Side-chain swaps in a nanobody against a Marinomonas plasmid stabilization system protein

The target, possibly one domain of the full protein: MGSTAYGAECSDKKSMEVADEYSQALMNGEVFKRAKVLKRHHPSKRKEVASYIKAGDLYYTIYTLVSNDCVAHMIKRTKGRY

The starting nanobody: QVQLQESGGGLVQAGGSLRLSCAASGSLSSIESMGWYRQAPGKQRELVAAIFSNGNTLYANSVKGRFTISRDNAANTVYLQMNSLKPEDTAVYYCNVFSLDYDDVAIVYWGQGTQVTVSS

Here is the predicted structure of the unmutated complex.
């Protein structure tokens, strides 16, 4: 059955907030650029979000999936760059 | 080839406590995150708590102040101390571990799940 109750989707604003919170914890860093919703999935309502984190002297992009319940899940990060 | 061994689930009365454990073994490169997700019937799997290699933690709002995640780095084992349990905490709890390959793509491992049932 594919019909688990699909609640209200997580708004783009909230999705970016939770992705940034997750990514800052993961990298022990700070956001340096506004997050971006890259992709929206159906019917699950999950969103792929890029977060932009400075950790130490390096800059990273962290990709997460955010569920319709506003919970972020790690996909990939870039290599750090100066 | 990472194996996750979960333990500690069971039946408990509301207000009680349980401690979940998850030991990771096998061909482990550097582990970046260990944590716990849960899935109740008819719901999507949700994050409960994560601990990252830098020691930072992240908790779902619904469990803050009641659950504590901790890690034994020597044993590659993560623990979830669950206090003040409520019926809404009833779910299958899954251990989750990820490491990064050399392209920094997450290599994600899931345990088989352990049932936690909280009765009133």
């Amino acid at each position: 059955m594919g019909s688990t109750a699909y609640g209200a989707e997580c708004s783009d604003k909230k999705s970016m907030e939770v992705a940034d919170e997750y990514s800052q914890a993961l990298m022990n860093g700070e956001v340096f650029k506004r997050a971006k919703v890259l992709k929206r999935h159906h019917p699950s309502k999950r969103k792929e979000v890029a977060s932009y984190i400075k950790a130490g002297d390096l800059y990273y992009t962290i990709y997460t999936l955010v569920s319709n319940d506003c919970v972020a899940h790690m996909i990939k990060r870039t290599k750090g760059r100066y | 080839q990472v194996q996750l061994q979960e333990s500690g689930g069971g039946l408990v009365q509301a207000g009680g406590s349980l401690r979940l454990s998850c030991a990771a073994s096998g061909s482990l490169s550097s582990i970046e995150s260990m944590g716990w997700y849960r899935q109740a019937p008819g719901k999507q799997r949700e994050l409960v708590a994560a601990i990252f290699s830098n020691g930072n933690t992240l908790y779902a709002n619904s469990v803050k102040g009641r659950f504590t995640i901790s890690r034994d780095n020597a044993a590659n084992t993560v623990y979830l101390q669950m206090n003040s349990l409520k019926p809404e905490d009833t779910a299958v709890y899954y251990c989750n571990v990820f490491s990064l390959d050399y392209d920094d793509v997450a290599i994600v491992y899931w345990g088989q799940g352990t049932q936690v049932t909280v009765s009133s």

The site combined a helical stretch of the target around Tyr22, Ala25 and Leu26 with a strand running through Met74 to Arg77. The nanobody's CDR2 loop faced the helix, while CDR3 made backbone hydrogen bonds along the strand. Residues are numbered sequentially along each chain, without an antibody numbering scheme.

All structures and binding outcomes here came from computation, and none was measured. Each round swapped nanobody residues in the parent, the best design up to that point.

Round 1. N54D changed a CDR2 asparagine that hydrogen-bonded to the target's backbone at Ala25 and Leu26. The calculation strongly disfavored it and gave no reliable pose. Asparagine's amide can donate hydrogen bonds to backbone carbonyls, whereas aspartate would probably repel them.

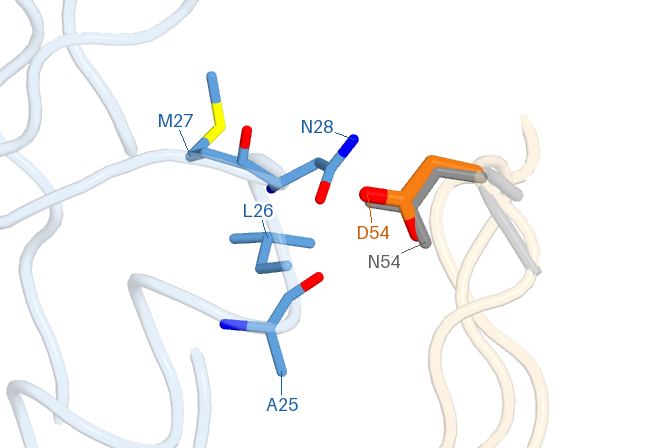
N54D overlaid on the parent's pose near target Ala25 and Leu26, with the old side chain gray, the new one orange and target residues blue. In every panel, a dashed line is a polar contact in that particular model; the text follows the consensus of the predictions, so the two can differ.

Round 2. D101G removed a CDR3 side chain that had no lasting contact with the target. Computed binding went down sharply, and the pose became uncertain. Contacts did not explain this, though glycine may have loosened the loop.

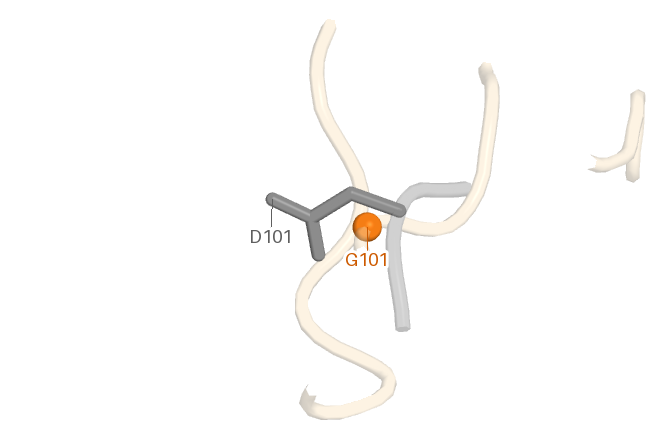
D101G, with no target residue near enough to draw.

Round 3. F52Y added a hydroxyl to the CDR2 ring resting against target Tyr22, Ala25 and Leu26. The variant ranked far lower and could not be placed with confidence. This largely nonpolar patch may have offered the hydroxyl neither room nor a partner.

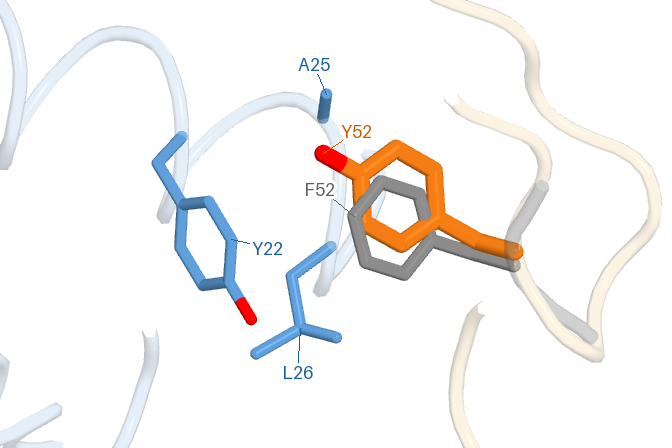
F52Y beside target Tyr22, Ala25 and Leu26.

Round 4. D104Y replaced a CDR3 aspartate that formed salt bridges with target Arg77 and Lys79 and a backbone hydrogen bond with Arg77. Predicted binding was stronger, and this became the parent. Tyrosine kept the backbone bond and lay against both residues, although the salt bridges went, as did the backbone bond from binder Tyr102 to target Lys79. A ring against these long, positive side chains apparently outweighed the losses.

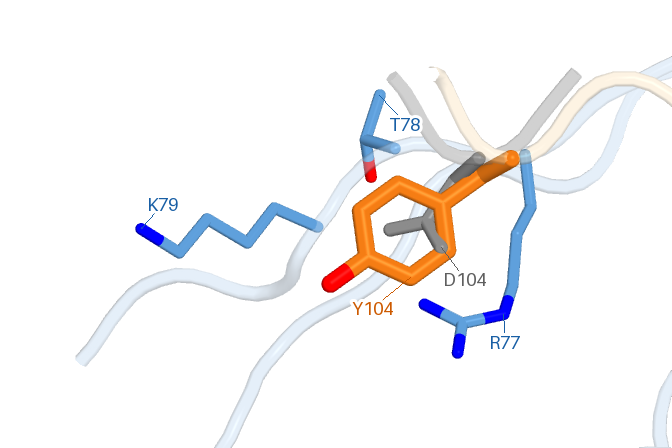
D104Y beside target Arg77, Thr78 and Lys79.

Round 5. A106I enlarged a CDR3 alanine that touched target Ile75 and paired with its backbone. It came out far behind in the prediction, with no trustworthy pose. Where backbones approach so closely, a branched side chain probably did not fit.

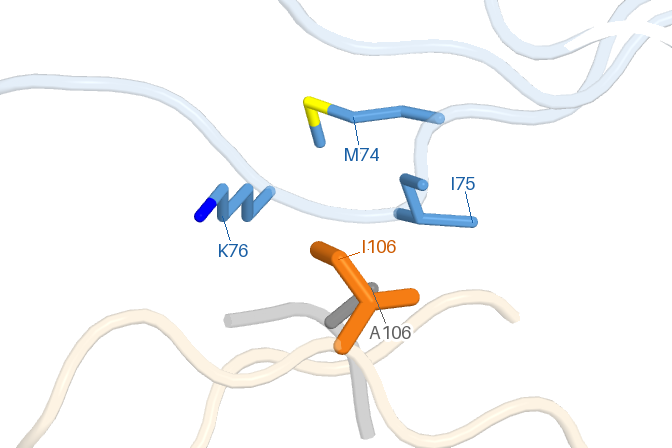
A106I beside target Met74, Ile75 and Lys76.

Round 6. F52Y was combined with V105P, altering the ring on the target helix and a CDR3 valine lying against target Lys76. The pair ranked far lower, without a dependable pose. Proline can disrupt strand pairing, but F52Y alone had been enough for such a drop.

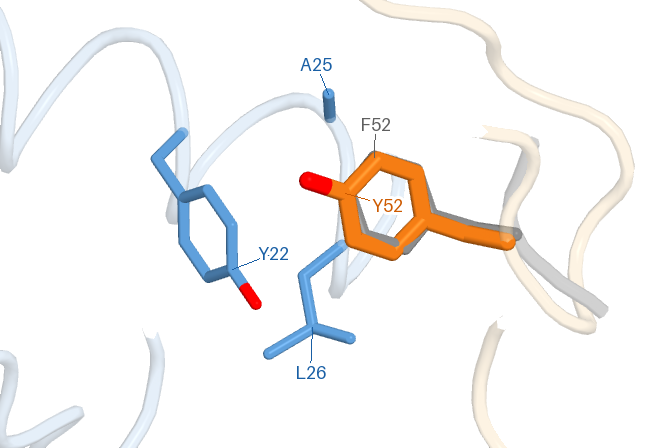
F52Y overlaid on the parent's pose near target Tyr22, Ala25 and Leu26.

Round 7. F52T and F98G removed the CDR2 ring on the target helix and a CDR3 ring touching target Met74. Computed binding fell steeply, and no clear pose emerged. Lost nonpolar packing was the likely cause, though the two effects could not be separated.

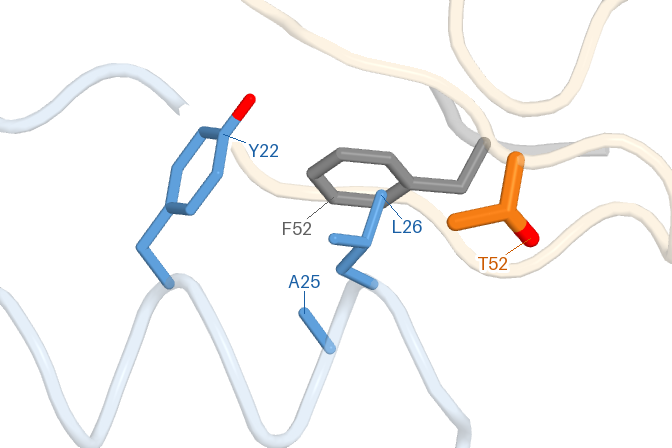
F52T beside target Tyr22, Ala25 and Leu26.

Round 8. N56L replaced a CDR2 asparagine hydrogen-bonded to target Asn28 and the Ala25 backbone, while Y104E replaced the ring on target Arg77 and Lys79. Predicted binding was much weaker and the pose unresolved. Leucine's side chain cannot hydrogen-bond and glutamate lacks a ring, so either could have been responsible.

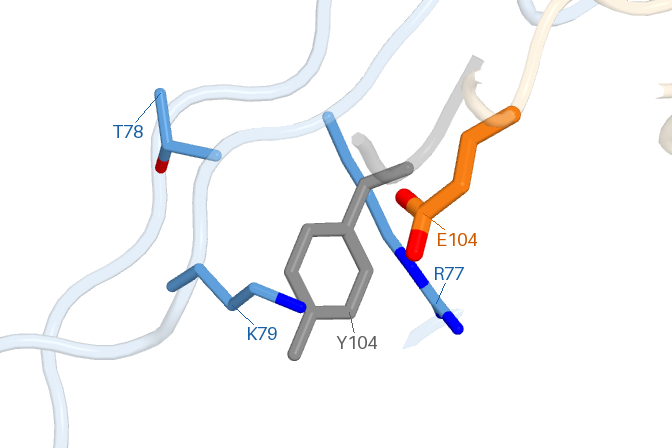
Y104E beside target Arg77, Thr78 and Lys79.

Round 9. Y104G took away the side chain lying on target Arg77 and Lys79. This was heavily disfavored by the calculation, which settled on no pose. Glycine could still bond through its backbone, suggesting that the ring's packing, or its restraint of the loop, mattered.

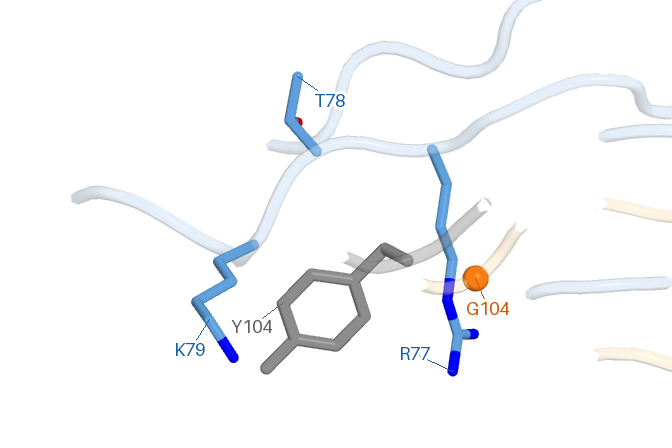
Y104G beside target Arg77, Thr78 and Lys79.

Round 10. A106L put leucine in place of the alanine against target Ile75. The design ranked far lower and lacked a credible pose. Leucine branches farther from the backbone than isoleucine yet fared similarly, pointing to bulk as the problem.

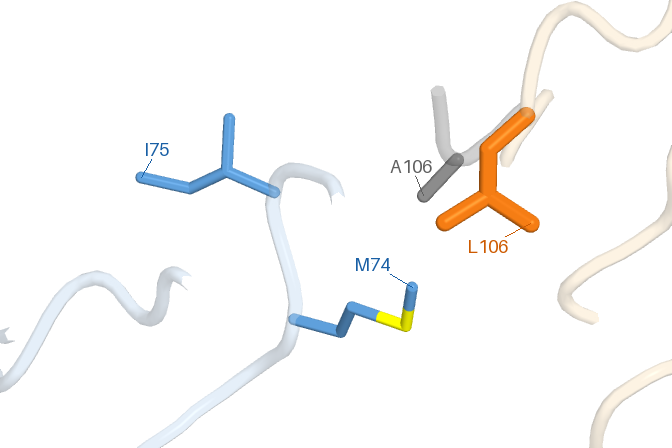
A106L overlaid on the parent's pose near target Met74 and Ile75.

Round 11. F98L trimmed the CDR3 ring that touched target Met74. It came out ahead in the prediction and was carried forward. Leucine touched the same methionine, so contacts did not explain the gain, but a smaller nonpolar group may have fitted more comfortably.

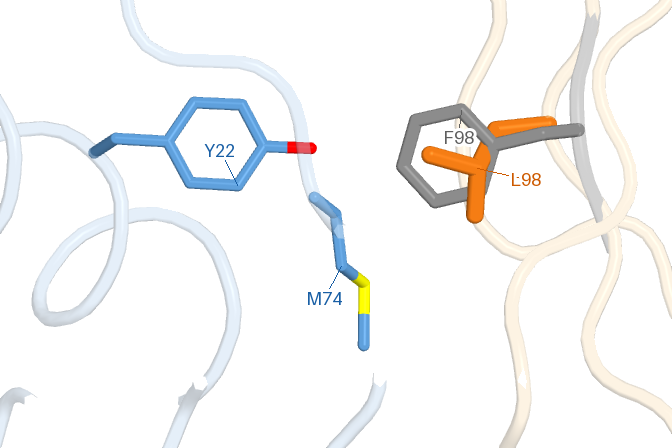
F98L beside target Tyr22 and Met74.

Round 12. L58K put a positive charge in place of a CDR2 leucine resting on target Glu21 and Tyr22. Computed binding dropped a long way. Lysine only grazed Glu21, binder Asn56 lost its bond to target Asn28, and binder Ala106 left target Met74. Nonpolar contact with Tyr22 seemed worth more than a possible charge pair.

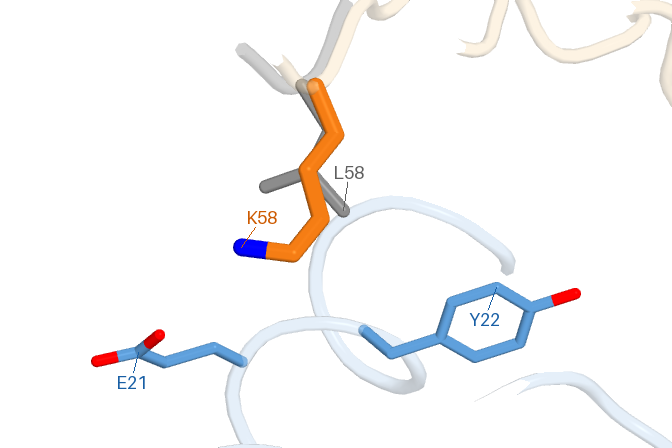
L58K beside target Glu21 and Tyr22.

Round 13. F52Y and Y104F added a hydroxyl to the ring on the target helix and removed one from the ring on target Arg77 and Lys79. The prediction put the pair far behind, with no convincing pose. Given F52Y's earlier showing, this revealed little about Y104F.

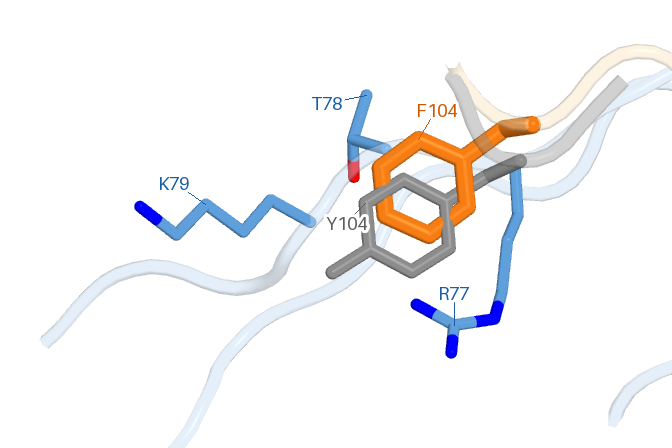
Y104F overlaid on the parent's pose near target Arg77, Thr78 and Lys79.

Round 14. N56Y enlarged the residue bonded to target Asn28 and the Ala25 backbone. Predicted binding was weaker. Tyrosine still touched and hydrogen-bonded to Asn28 but lost Ala25, suggesting that the compact amide was better shaped to reach both.

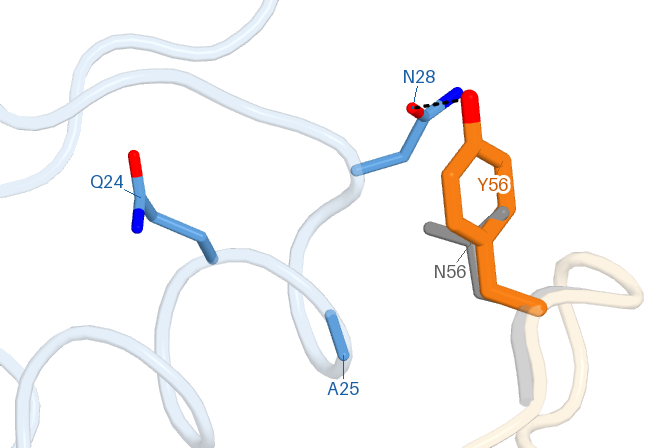
N56Y beside target Gln24, Ala25 and Asn28.

Round 15. L58M changed the leucine on target Glu21 and Tyr22, and Y102E changed a CDR3 residue by then without steady target contact. The calculation favored the pair, making it the parent. Methionine lay against target Tyr22 and Ala25, while glutamate found no stable partner. Better nonpolar packing or attraction to the nearby positive target residues could have helped, but neither swap was tested alone.

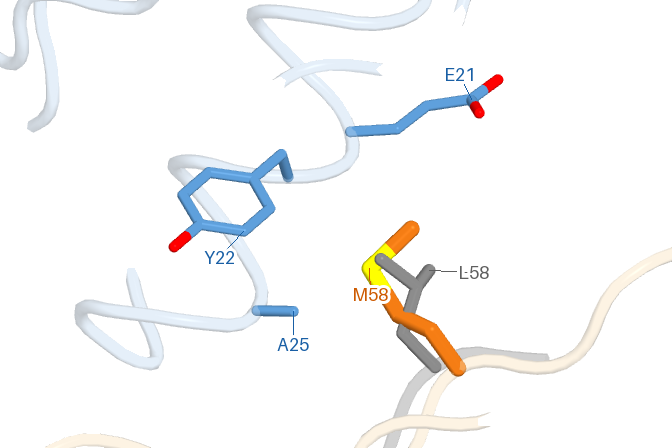
L58M beside target Glu21, Tyr22 and Ala25.

Round 16. Y104D restored the original aspartate in place of the ring on target Arg77 and Lys79. It ranked far lower. Aspartate kept the backbone bond and formed a salt bridge with Arg77, but lost Lys79, and binder Asn56 no longer nestled against target Ala25. Again, broad ring contact appeared more valuable than charge pairing.

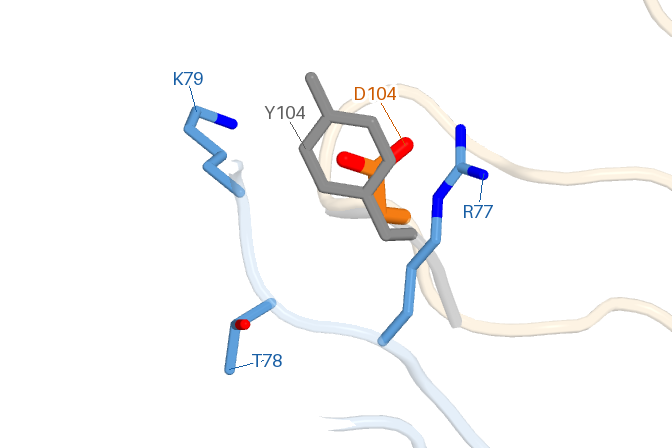
Y104D beside target Arg77, Thr78 and Lys79.

Round 17. Y104K and V105T changed that same ring and the valine against target Lys76. Computed binding went down greatly. Both new residues merely brushed the strand, and binder Asn56 and Ala106 lost packing against target Ala25 and Met74, respectively. Lysine may have been repelled by this positive stretch, although threonine could have contributed.

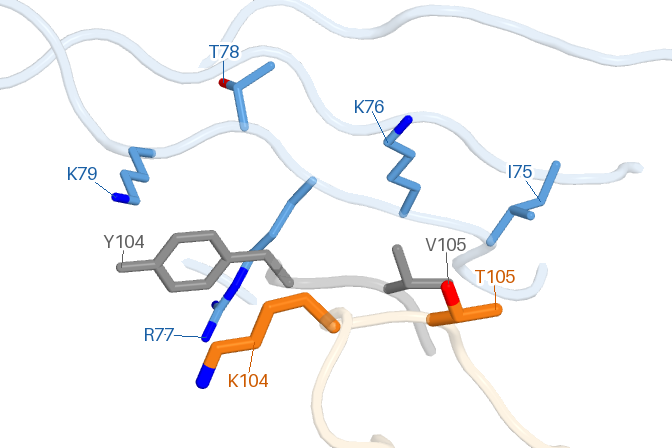
Y104K and V105T beside target Ile75, Lys76, Arg77 and Lys79.

Round 18. L100F enlarged a CDR3 leucine touching target Met74, while Y104F removed the hydroxyl from the ring on target Arg77 and Lys79. The prediction was essentially unchanged, so the parent stayed. Phe100 reached target Leu26, Met74 and Arg77, and Phe104 kept tyrosine's contacts. The hydroxyl therefore looked dispensable, unless the swaps offset each other.

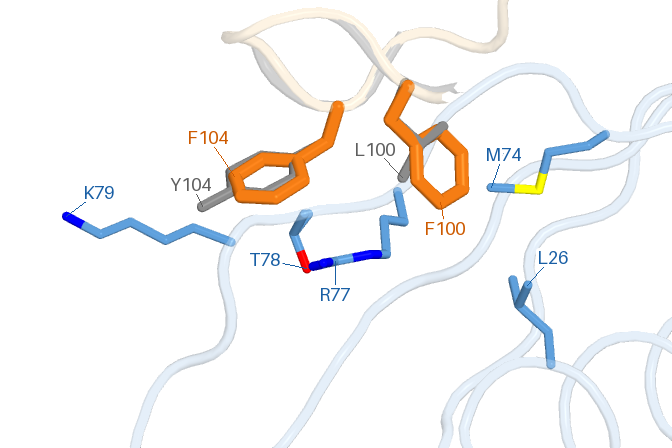
L100F and Y104F beside target Leu26, Met74, Arg77 and Lys79.

Round 19. L100E placed a negative charge at the leucine touching target Met74. The variant came out behind in the prediction. Glutamate kept that contact and formed a salt bridge with target Arg77. Binder Leu47 gained contact with target Val71 and binder Asp103 a backbone bond to target Lys76, while binder Tyr37 lost target His73. The cost of burying a charge beside methionine may have exceeded the gains.

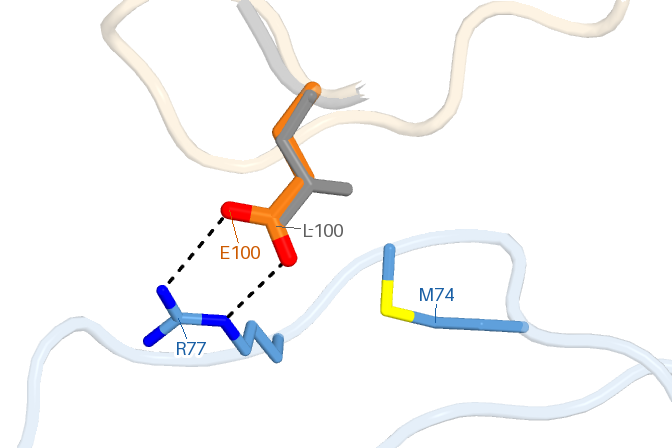
L100E beside target Met74 and Arg77.

The best design came from round 15 and carried L58M, F98L, Y102E and D104Y. Its predicted binding was far stronger than that of the starting nanobody, with a confidently modelled interface.

Its sequence: QVQLQESGGGLVQAGGSLRLSCAASGSLSSIESMGWYRQAPGKQRELVAAIFSNGNTMYANSVKGRFTISRDNAANTVYLQMNSLKPEDTAVYYCNVLSLDEDYVAIVYWGQGTQVTVSS

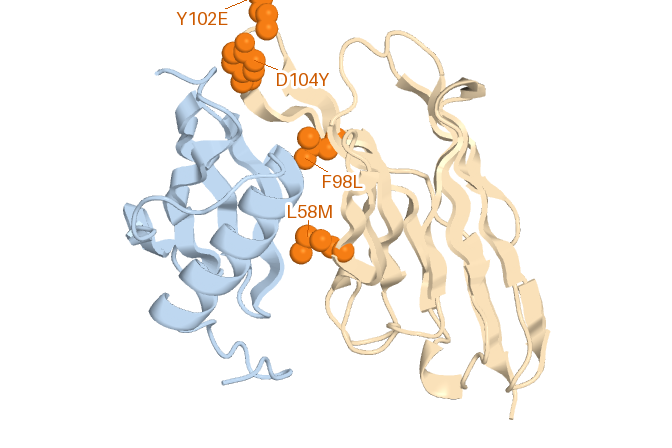
The final complex, with the target pale blue, the nanobody pale orange and changed side chains as orange spheres.

Against the target's helix, the predictions favored nonpolar packing beside well-placed amides. The binder's Phe52 and Met58 covered target Tyr22 and Ala25, while binder Asn54 and Asn56 hydrogen-bonded to the target backbone. Tyrosine at 52, aspartate at 54, tyrosine at 56 and lysine at 58 were all disfavored.

Along the target's strand, they favored backbone pairing from binder positions 104 and 106, with an aromatic ring at 104 lying on target Arg77 and Lys79 and a small alanine at 106. Target Met74 was best served by nonpolar neighbors, with leucine at binder position 98 and leucine or possibly phenylalanine at 100. The calculations argued against bulk at 106, glycine at 101 or 104, and giving up nonpolar or aromatic packing for a salt bridge, even beside the target's positive charges.